# Designing an antibody Fv against a Chromatiales DUF3303 domain-containing protein

Target sequence: MKYLITISSRIGTEVPKPNDPPKLFAAVQAWNQLGLDEGRFDCVYGFSAGRGGVSIVNADSHEDLMRILRSSPMYHFANYDIQSLCDINTFWDIHLEAIS

Starting Fv, numbered sequentially along its heavy (H:) and light (L:) chains: VH: QVQLQQSDAELVKPGASVKISCKASGYTSSVSVSHWAKQKPEQGLEWIGYINTIKGEIKYNEKFKGKATLTADKSSSTAYMQLNSLTSEDSAVYFCKRFPLFHWGQGTTLTVSS VL: DIQMTQSPASLSVSVGETVTITCRASENVNHLLAWYQQKQGKSPQLLVYANSFLLDGVPSRFSGSGSGTQYSLKINSLQSEDFGSYYCQHMLPSSRTFGGGTRLEIK

In silico complex, binder last:
């Protein structure tokens, strides 16, 4: 199953800055790269203005997704918006069936 | 607490094969990327390989090509490792691990004895 | 394959001392490195993920650092429960080899 994950930073707004920001950011970078390498993430992008990013995550269940997100070094510093995704051709097939 | 449950210890004769299982207990868990390691008594950890069902990819340490065969069953959330043509050098504890779980399985002790 | 050279192989220390274990990779592993603790007769336990990320429940006296090919695990003010074996592992796609291990013993 595919999920659109939008991430917003809580740092400096809802939670204080981490004790060692360069270590945190490097760990998040490595975590993202591992997910891309293993196919857990289809893509990962940061917002050009900062304060968050977006990814498409492959997970087998909502609980699997929770475990993936909970493994992130950024977990306690992030808010997540989660959208489930479906195949676009199946999406249109179902809508066409409904109006026939 | 979710734990990886491995199959019971095995005592086998040289030349036999064994299949070790690794399943998440109590909850649905992804088998997407499962890793296996070997540890002989009082020795270090040795990476055997992984199976990645997301990418359809299996990677082996060159030392274990032909010795180990990794499979997975997504419907039962179970990973398997088969070890073939067993010798006394295969006597060890074998561990599984899955991302994103931060715990290894309890280990499966294999004893190959003539 | 990427070779992981871990040192020292063993170390005898007293409670309260500070310990540093090093791991050198034959290639740049770009922070894709984990540290494990293994107590005798038990499964390995993940301490540090992505070089410097301490898992919840791991004491703050543990820290991972380094970059490129050189990484270290530091244990400040060592406690009696910290004795055991420690392993590094890289997480690059080509292989997932472990360091040779470090046995940490009571002096």
């Amino acid at each position: 199953m595919k999920y659109l994950i939008t991430i917003s930073s809580r740092i400096g707004t809802e939670v204080p800055k981490p004790n060692d920001p360069p270590k945190l950011f490097a760990a998040v970078q490595a975590w993202n790269q591992l997910g891309l390498d293993e196919g857990r993430f289809d893509c990962v992008y940061g917002f050009s203005a900062g304060r968050g990013g977006v990814s498409i995550v492959n997970a087998d269940s909502h609980e699997d997704l929770m475990r993936i997100l909970r493994s992130s070094p950024m977990y306690h510093f992030a808010n997540y918006d989660i959208q489930s995704l479906c195949d676009i051709n199946t999406f249109w097939d179902i809508h066409l069936e409904a109006i026939s | 607490q979710v734990q990886l449950q491995q199959s019971d210890a095995e005592l086998v004769k040289p030349g036999a094969s064994v299949k070790i299982s690794c399943k998440a207990s109590g909850y649905t868990s992804s088998v997407s990327v499962s890793h296996w390691a070997k540890q002989k008594p009082e020795q270090g950890l040795e990476w055997i390989g992984y199976i990645n069902t997301i990418k359809g990819e299996i990677k082996y340490n060159e030392k274990f090509k032909g010795k180990a065969t990794l499979t997975a069953d997504k419907s039962s959330s179970t990973a398997y490792m088969q070890l073939n043509s067993l010798t006394s050098e295969d006597s060890a504890v074998y561990f599984c691990k899955r991302f994103p779980l931060f715990h290894w399985g309890q280990g499966t002790t294999l004893t190959v004895s003539s | 394959d990427i070779q992981m050279t871990q040192s020292p192989a063993s170390l005898s220390v007293s409670v309260g001392e500070t310990v540093t274990i090093t791991c050198r990779a034959s290639e740049n592993v770009n922070h894709l490195l984990a540290w494990y603790q293994q107590k005798q007769g038990k499964s390995p336990q993940l301490l540090v993920y992505a070089n410097s990320f301490l898992l919840d429940g791991v004491p703050s006296r543990f820290s991972g650092s380094g970059s490129g090919t050189q990484y270290s695990l530091k244990i400040n003010s060592l406690q009696s429960e910290d004795f055991g074996s420690y392993y590094c592992q890289h997480m690059l796609p080509s292989s997932r080899t472990f360091g040779g291990g470090t046995r940490l013993e009571i002096k």

Nobody has measured binding here; every structure and outcome is a computed prediction.

## Around the target's Glu38, Ala30 and Arg67

Q: What is the predicted verdict on H:V33L in CDR-H1 together with the framework mutation L:Y49D?

A: Very unfavourable; modelled binding drops sharply. H:Val33 originally rests against target Glu38, and L:Tyr49 against target Trp31 and Leu34, but the variant cannot be placed with confidence. Putting a charge beside hydrophobic residues may be costly, although either mutation could be responsible.

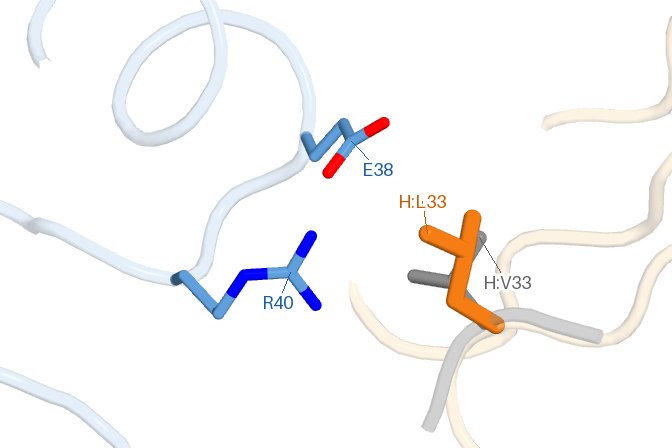
H:V33L near target Glu38 and Arg40, with the old side chain gray, the new one orange and target residues blue. Throughout, dashed lines are the polar contacts of just the one model drawn; the description keeps to bonds found in a majority of the models.

Q: Would adopting L:R96Y, in CDR-L3, improve predicted binding?

A: No, it is a lateral move, and arginine stays. Its salt bridge to target Glu38 becomes a hydrogen bond from tyrosine, suggesting that a neutral donor can also satisfy this carboxylate.

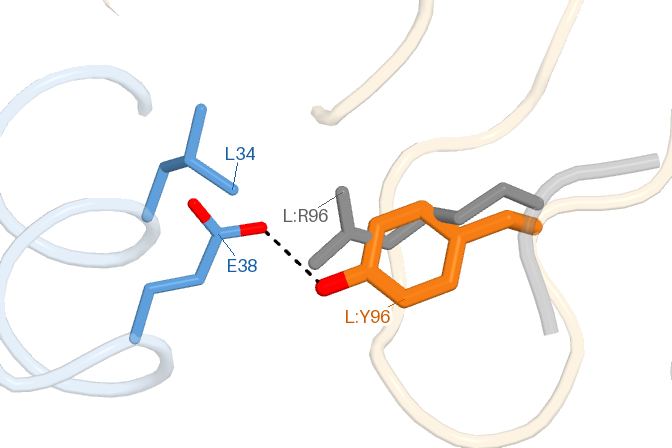
L:R96Y with target Leu34 and Glu38.

Q: Should we expect L:N30Y, in CDR-L1, to leave binding intact or change it?

A: Change it, much for the worse: the model no longer finds a reliable binding arrangement. L:Asn30 only grazes target Ala30, so lost contact hardly explains this. A rigid aromatic ring may fit the loop poorly.

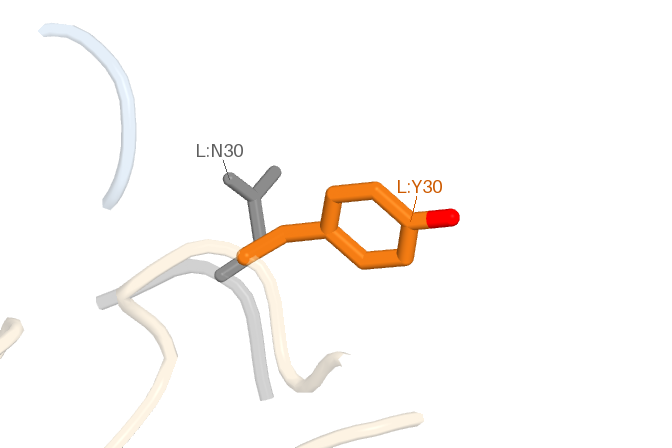
L:N30Y, with no target residue close enough to draw.

Q: How do H:P100L and L:R96L, one in each CDR3, affect modelled binding?

A: Unfavourably; it suffers. H:Pro100 lies against target Arg67 and Ile68, while its replacement keeps only Ile68. L:Leu96 cannot bond to target Glu38, and the salt bridge from H:Lys74 to target Asp60 also disappears. New contacts elsewhere apparently do not compensate, and the paired mutations cannot be judged separately.

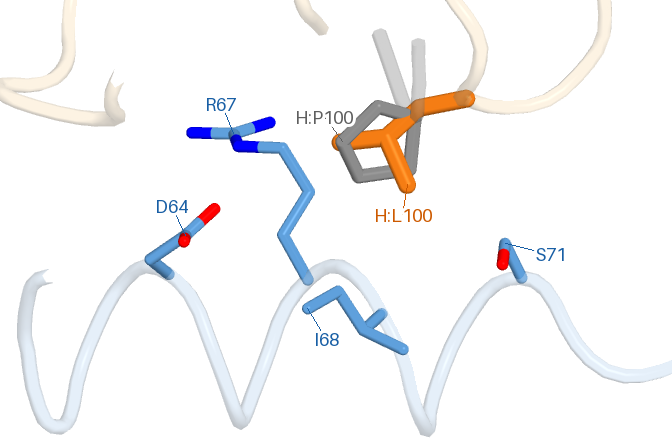
H:P100L with target Asp64, Arg67, Ile68 and Ser71.

## CDR-H1, CDR-L2 and the CDR3 loops

Q: What verdict does the model give H:S30V, in CDR-H1?

A: Unfavourable; predicted binding goes down. H:Ser30 hydrogen-bonds to target Asp60 and also touches Asp64. Valine still meets Asp60 but has no hydroxyl to offer it, a likely drawback on this acidic patch.

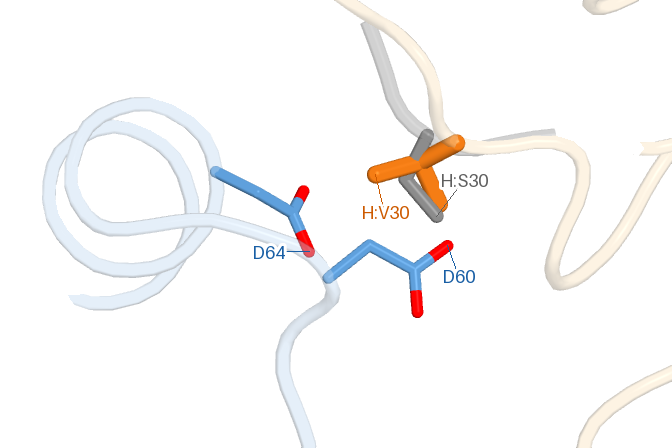
H:S30V with target Asp60 and Asp64.

Q: Would swapping the working design for the L:L55A variant, in CDR-L2, help?

A: Yes, it is a predicted improvement, and it becomes the working design. Neither leucine nor alanine touches the target consistently, and H:Phe102 loses its contact with target Ser71. The contacts do not explain the gain; the smaller side chain may let the loop settle differently.

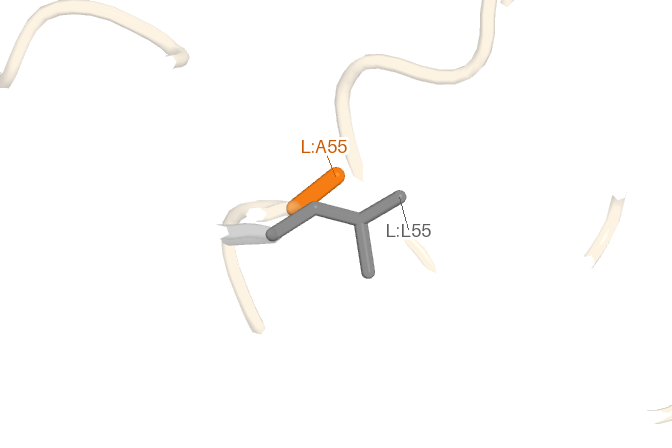
L:L55A, with no target residue within drawing range.

Q: Is neighbouring L:D56S expected to preserve binding or alter it?

A: Alter it, for the worse. L:Asp56 forms a salt bridge with target Arg70, whereas the short, uncharged serine makes no lasting contact. Charge pairing probably matters here.

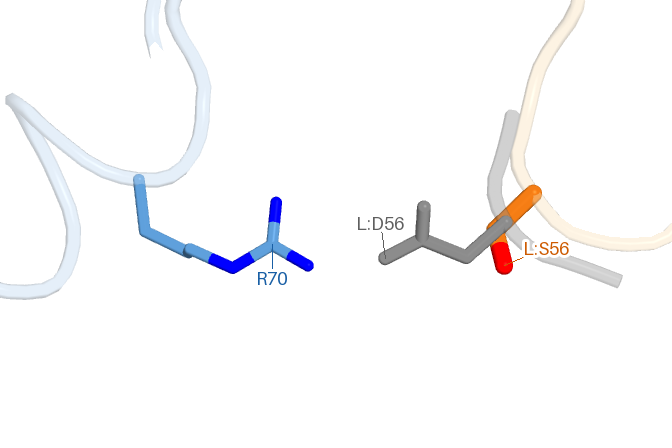
L:D56S with target Arg70.

Q: How would you characterise H:P100L combined with L:P93G, in CDR-L3?

A: Strongly unfavourable: predicted binding suffers badly. The heavy-chain position shifts its contact from target Arg67 to Ile68, and glycine scarcely reaches target Asp37, which L:Pro93 rested against. Removing both prolines may loosen the loops. Both variants containing H:P100L fare poorly, but neither isolates it.

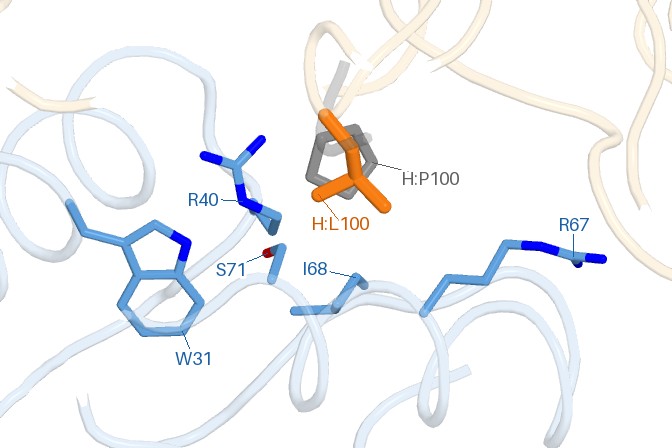
H:P100L with target Trp31, Arg40, Arg67, Ile68 and Ser71.

Q: What is the verdict on H:F99W, in CDR-H3?

A: Neutral; modelled binding is flat, so phenylalanine remains. In the working design it only brushes target Glu38 and Arg40, while tryptophan settles against Leu34 and Arg40. The larger ring seems to fit without adding any clear benefit.

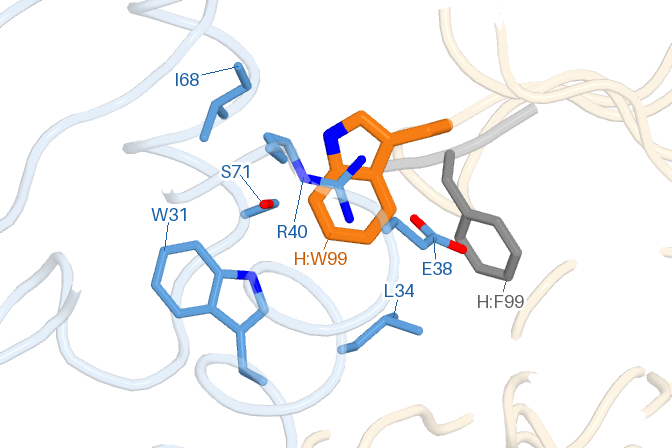
H:F99W with target Trp31, Leu34, Glu38 and Arg40 among its neighbours.

Q: Would switching to H:S30I improve our hit?

A: No, the model predicts a large setback. Isoleucine keeps the contact with target Asp64 but gives up serine's hydrogen bond to Asp60. As with valine, a branched hydrocarbon appears to be a poor partner for these carboxylates.

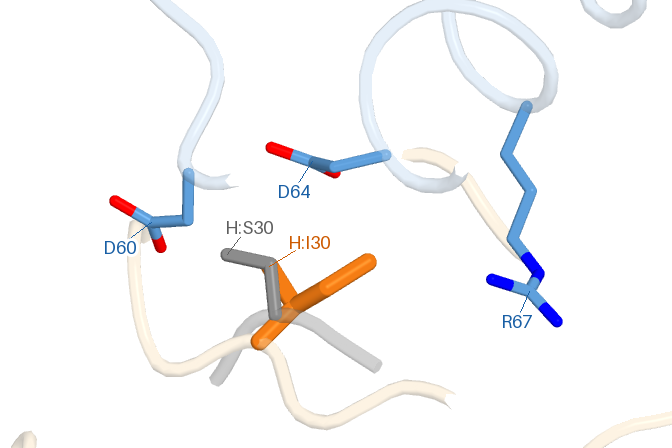
H:S30I with target Asp60, Asp64 and Arg67.

## The CDR1 loops and H:Phe99

Q: Should L:N30K with L:H31N, both in CDR-L1, leave predicted binding intact or change it?

A: Change it, for the better, and both join the working design. L:Lys30 skims target Ala30, as asparagine did. L:His31 sat against target Ala26, while L:Asn31 only lightly meets Ala26 and Ala30, and H:Tyr27 loses touch with target Arg67. These contacts neither explain the gain nor show which mutation supplies it. Flexible lysine does appear tolerable where tyrosine was not.

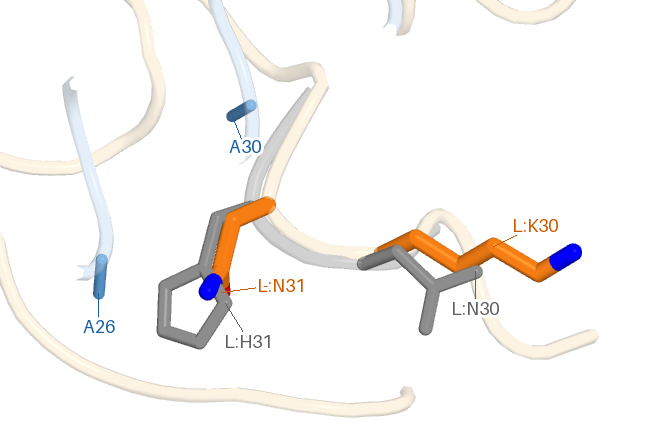
L:N30K and L:H31N with target Ala26 and Ala30.

Q: What effect does H:F99W have on this updated working design?

A: A neutral one: predicted binding is essentially unaltered, and the mutation is left out. Phenylalanine now rests on target Arg40, and tryptophan extends the contact to Trp31 and Leu34. Once again, touching more of the target does not translate into a better design.

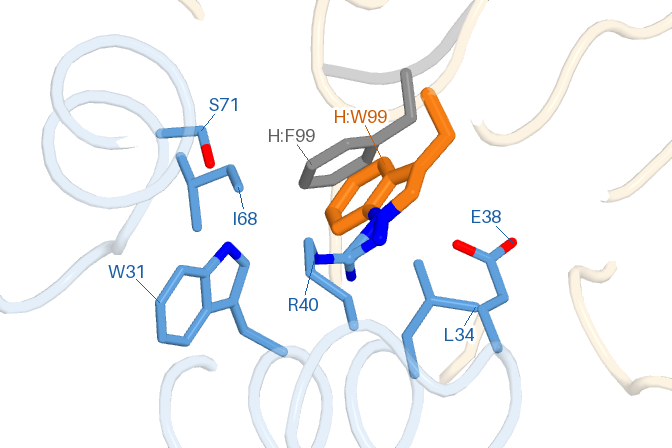
H:F99W in the updated design, with nearby target residues including Trp31, Leu34 and Arg40.

Q: What verdict goes to H:T28Q plus H:S30R, in CDR-H1?

A: Unfavourable; computed binding falls. H:Arg30 makes a salt bridge and a backbone hydrogen bond with target Asp60, but H:Lys74 loses its own salt bridge to that residue. H:Gln28 also lacks the backbone hydrogen bond that joined H:Thr28 to target Arg67. Arginine may simply displace lysine, though either mutation could account for the decline.

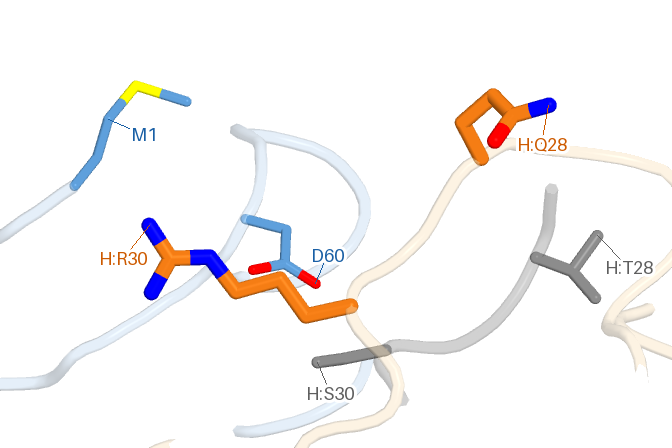
H:S30R and H:T28Q with target Met1 and Asp60, the old binder overlaid on the new pose.

Q: Would the L:L32T variant, in CDR-L1, be a step up?

A: No, it is a major predicted setback. L:Leu32 nestles against target Ala30 and Leu34, while the shorter, more polar threonine holds neither. Hydrogen bonds from L:Tyr49 to the backbone of target Ser71, and from L:Ser52 and L:Gly64 to target Lys23, also vanish. The leucine probably helps seat the whole light chain.

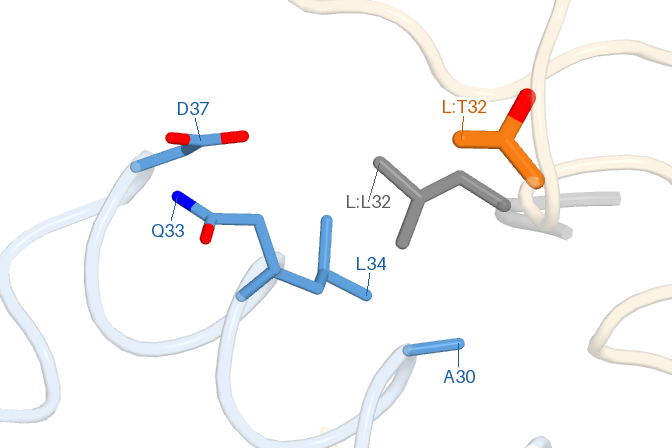
L:L32T with target Ala30, Gln33, Leu34 and Asp37.

## The target surface from Arg67 to Pro73

Q: Should we expect L:F53H, in CDR-L2, to leave binding as it is or shift it?

A: Shift it, for the better, making this the working design. Both rings lie against target Pro73. L:Tyr49 gains contact with target Ser71, while L:Gly64 loses its backbone hydrogen bond to target Lys23. A smaller, more polar ring may suit this spot, though the contacts offer only a hint.

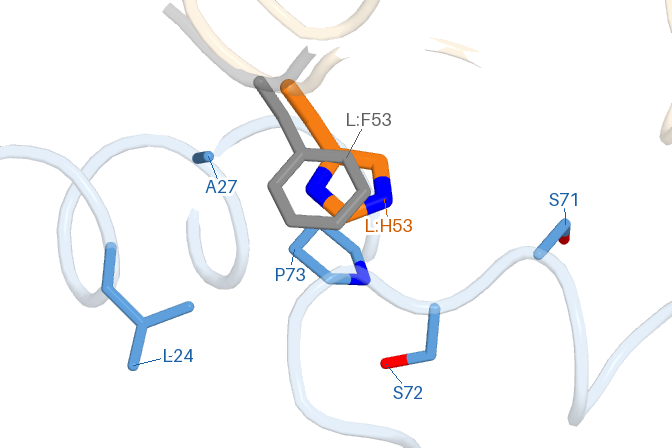
L:F53H with target Ala27, Ser71, Ser72 and Pro73 among its neighbours.

Q: How does H:L101W, in CDR-H3, affect predicted binding?

A: Neutrally; it is about unchanged, and leucine is retained. Both side chains lean on target Arg67, and tryptophan also reaches Ser71. There seems to be room for the extra bulk but little reward for it.

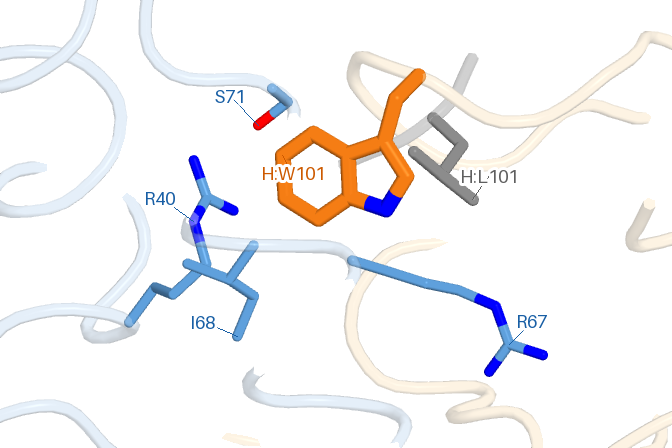
H:L101W with target Arg40, Arg67, Ile68 and Ser71.

Q: What is the verdict on L:H53F together with L:D56I?

A: Very unfavourable; modelled binding drops steeply. The restored phenylalanine still meets target Pro73, but isoleucine hardly reaches target Arg70 and cannot replace aspartate's salt bridge. The earlier single mutations at these positions suggest that both changes contribute.

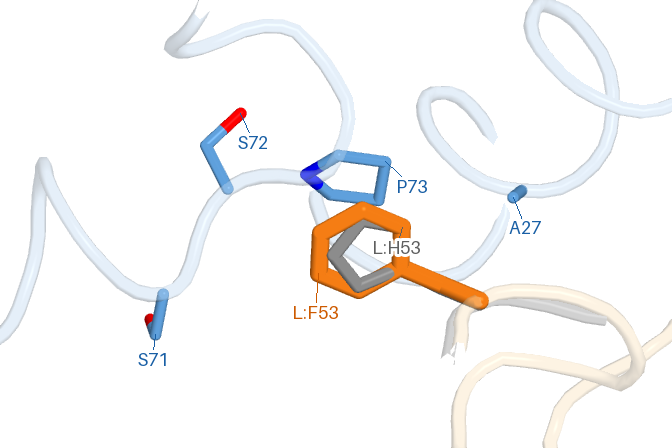
L:H53F with target Ala27, Ser71, Ser72 and Pro73.

## What this target wants

The best design carries L:N30K, L:H31N, L:F53H and L:L55A. It is predicted to bind far better than the starting Fv, with a confidently modelled interface.

Its sequence: VH: QVQLQQSDAELVKPGASVKISCKASGYTSSVSVSHWAKQKPEQGLEWIGYINTIKGEIKYNEKFKGKATLTADKSSSTAYMQLNSLTSEDSAVYFCKRFPLFHWGQGTTLTVSS VL: DIQMTQSPASLSVSVGETVTITCRASENVKNLLAWYQQKQGKSPQLLVYANSHLADGVPSRFSGSGSGTQYSLKINSLQSEDFGSYYCQHMLPSSRTFGGGTRLEIK

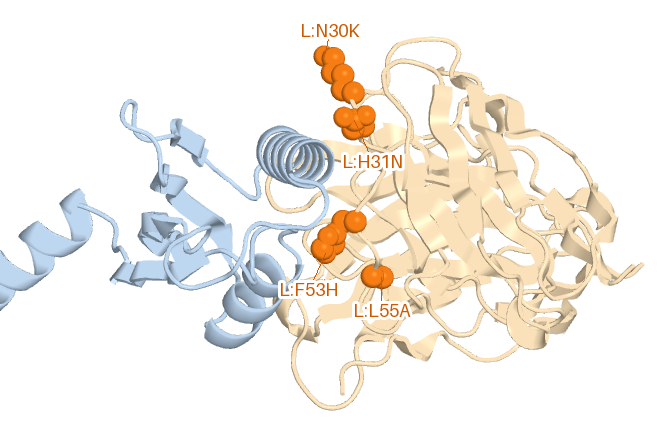
The final complex, with the target pale blue, the binder pale orange and side chains that differ from the start as orange spheres.

The predictions favour polar partners for the target's charged residues: aspartate at L:56 for Arg70, serine at H:30 and lysine at H:74 for Asp60, and a hydrogen-bond donor, arginine or tyrosine, at L:96 for Glu38. H:Asn52 and H:Lys55 also bond to the target backbone at Glu38 and Asp37, though neither is varied here.

For packing, they favour leucine at L:32 against target Ala30 and Leu34, and histidine over phenylalanine at L:53 against target Pro73. Beside the main contacts, they prefer alanine at L:55 and the pairing of L:Lys30 with L:Asn31. Keeping H:Val33, L:Tyr49, H:Pro100 and L:Pro93 is prudent, although the evidence comes only from paired mutations.

The model argues against branched hydrophobic residues at H:30, tyrosine at L:30, threonine at L:32 and removing the charge at L:56. Tryptophan at H:99 or H:101 adds contact without a predicted benefit. Overall, the predictions favour preserving the polar anchors and hydrophobic packing while adjusting the light-chain loops around them.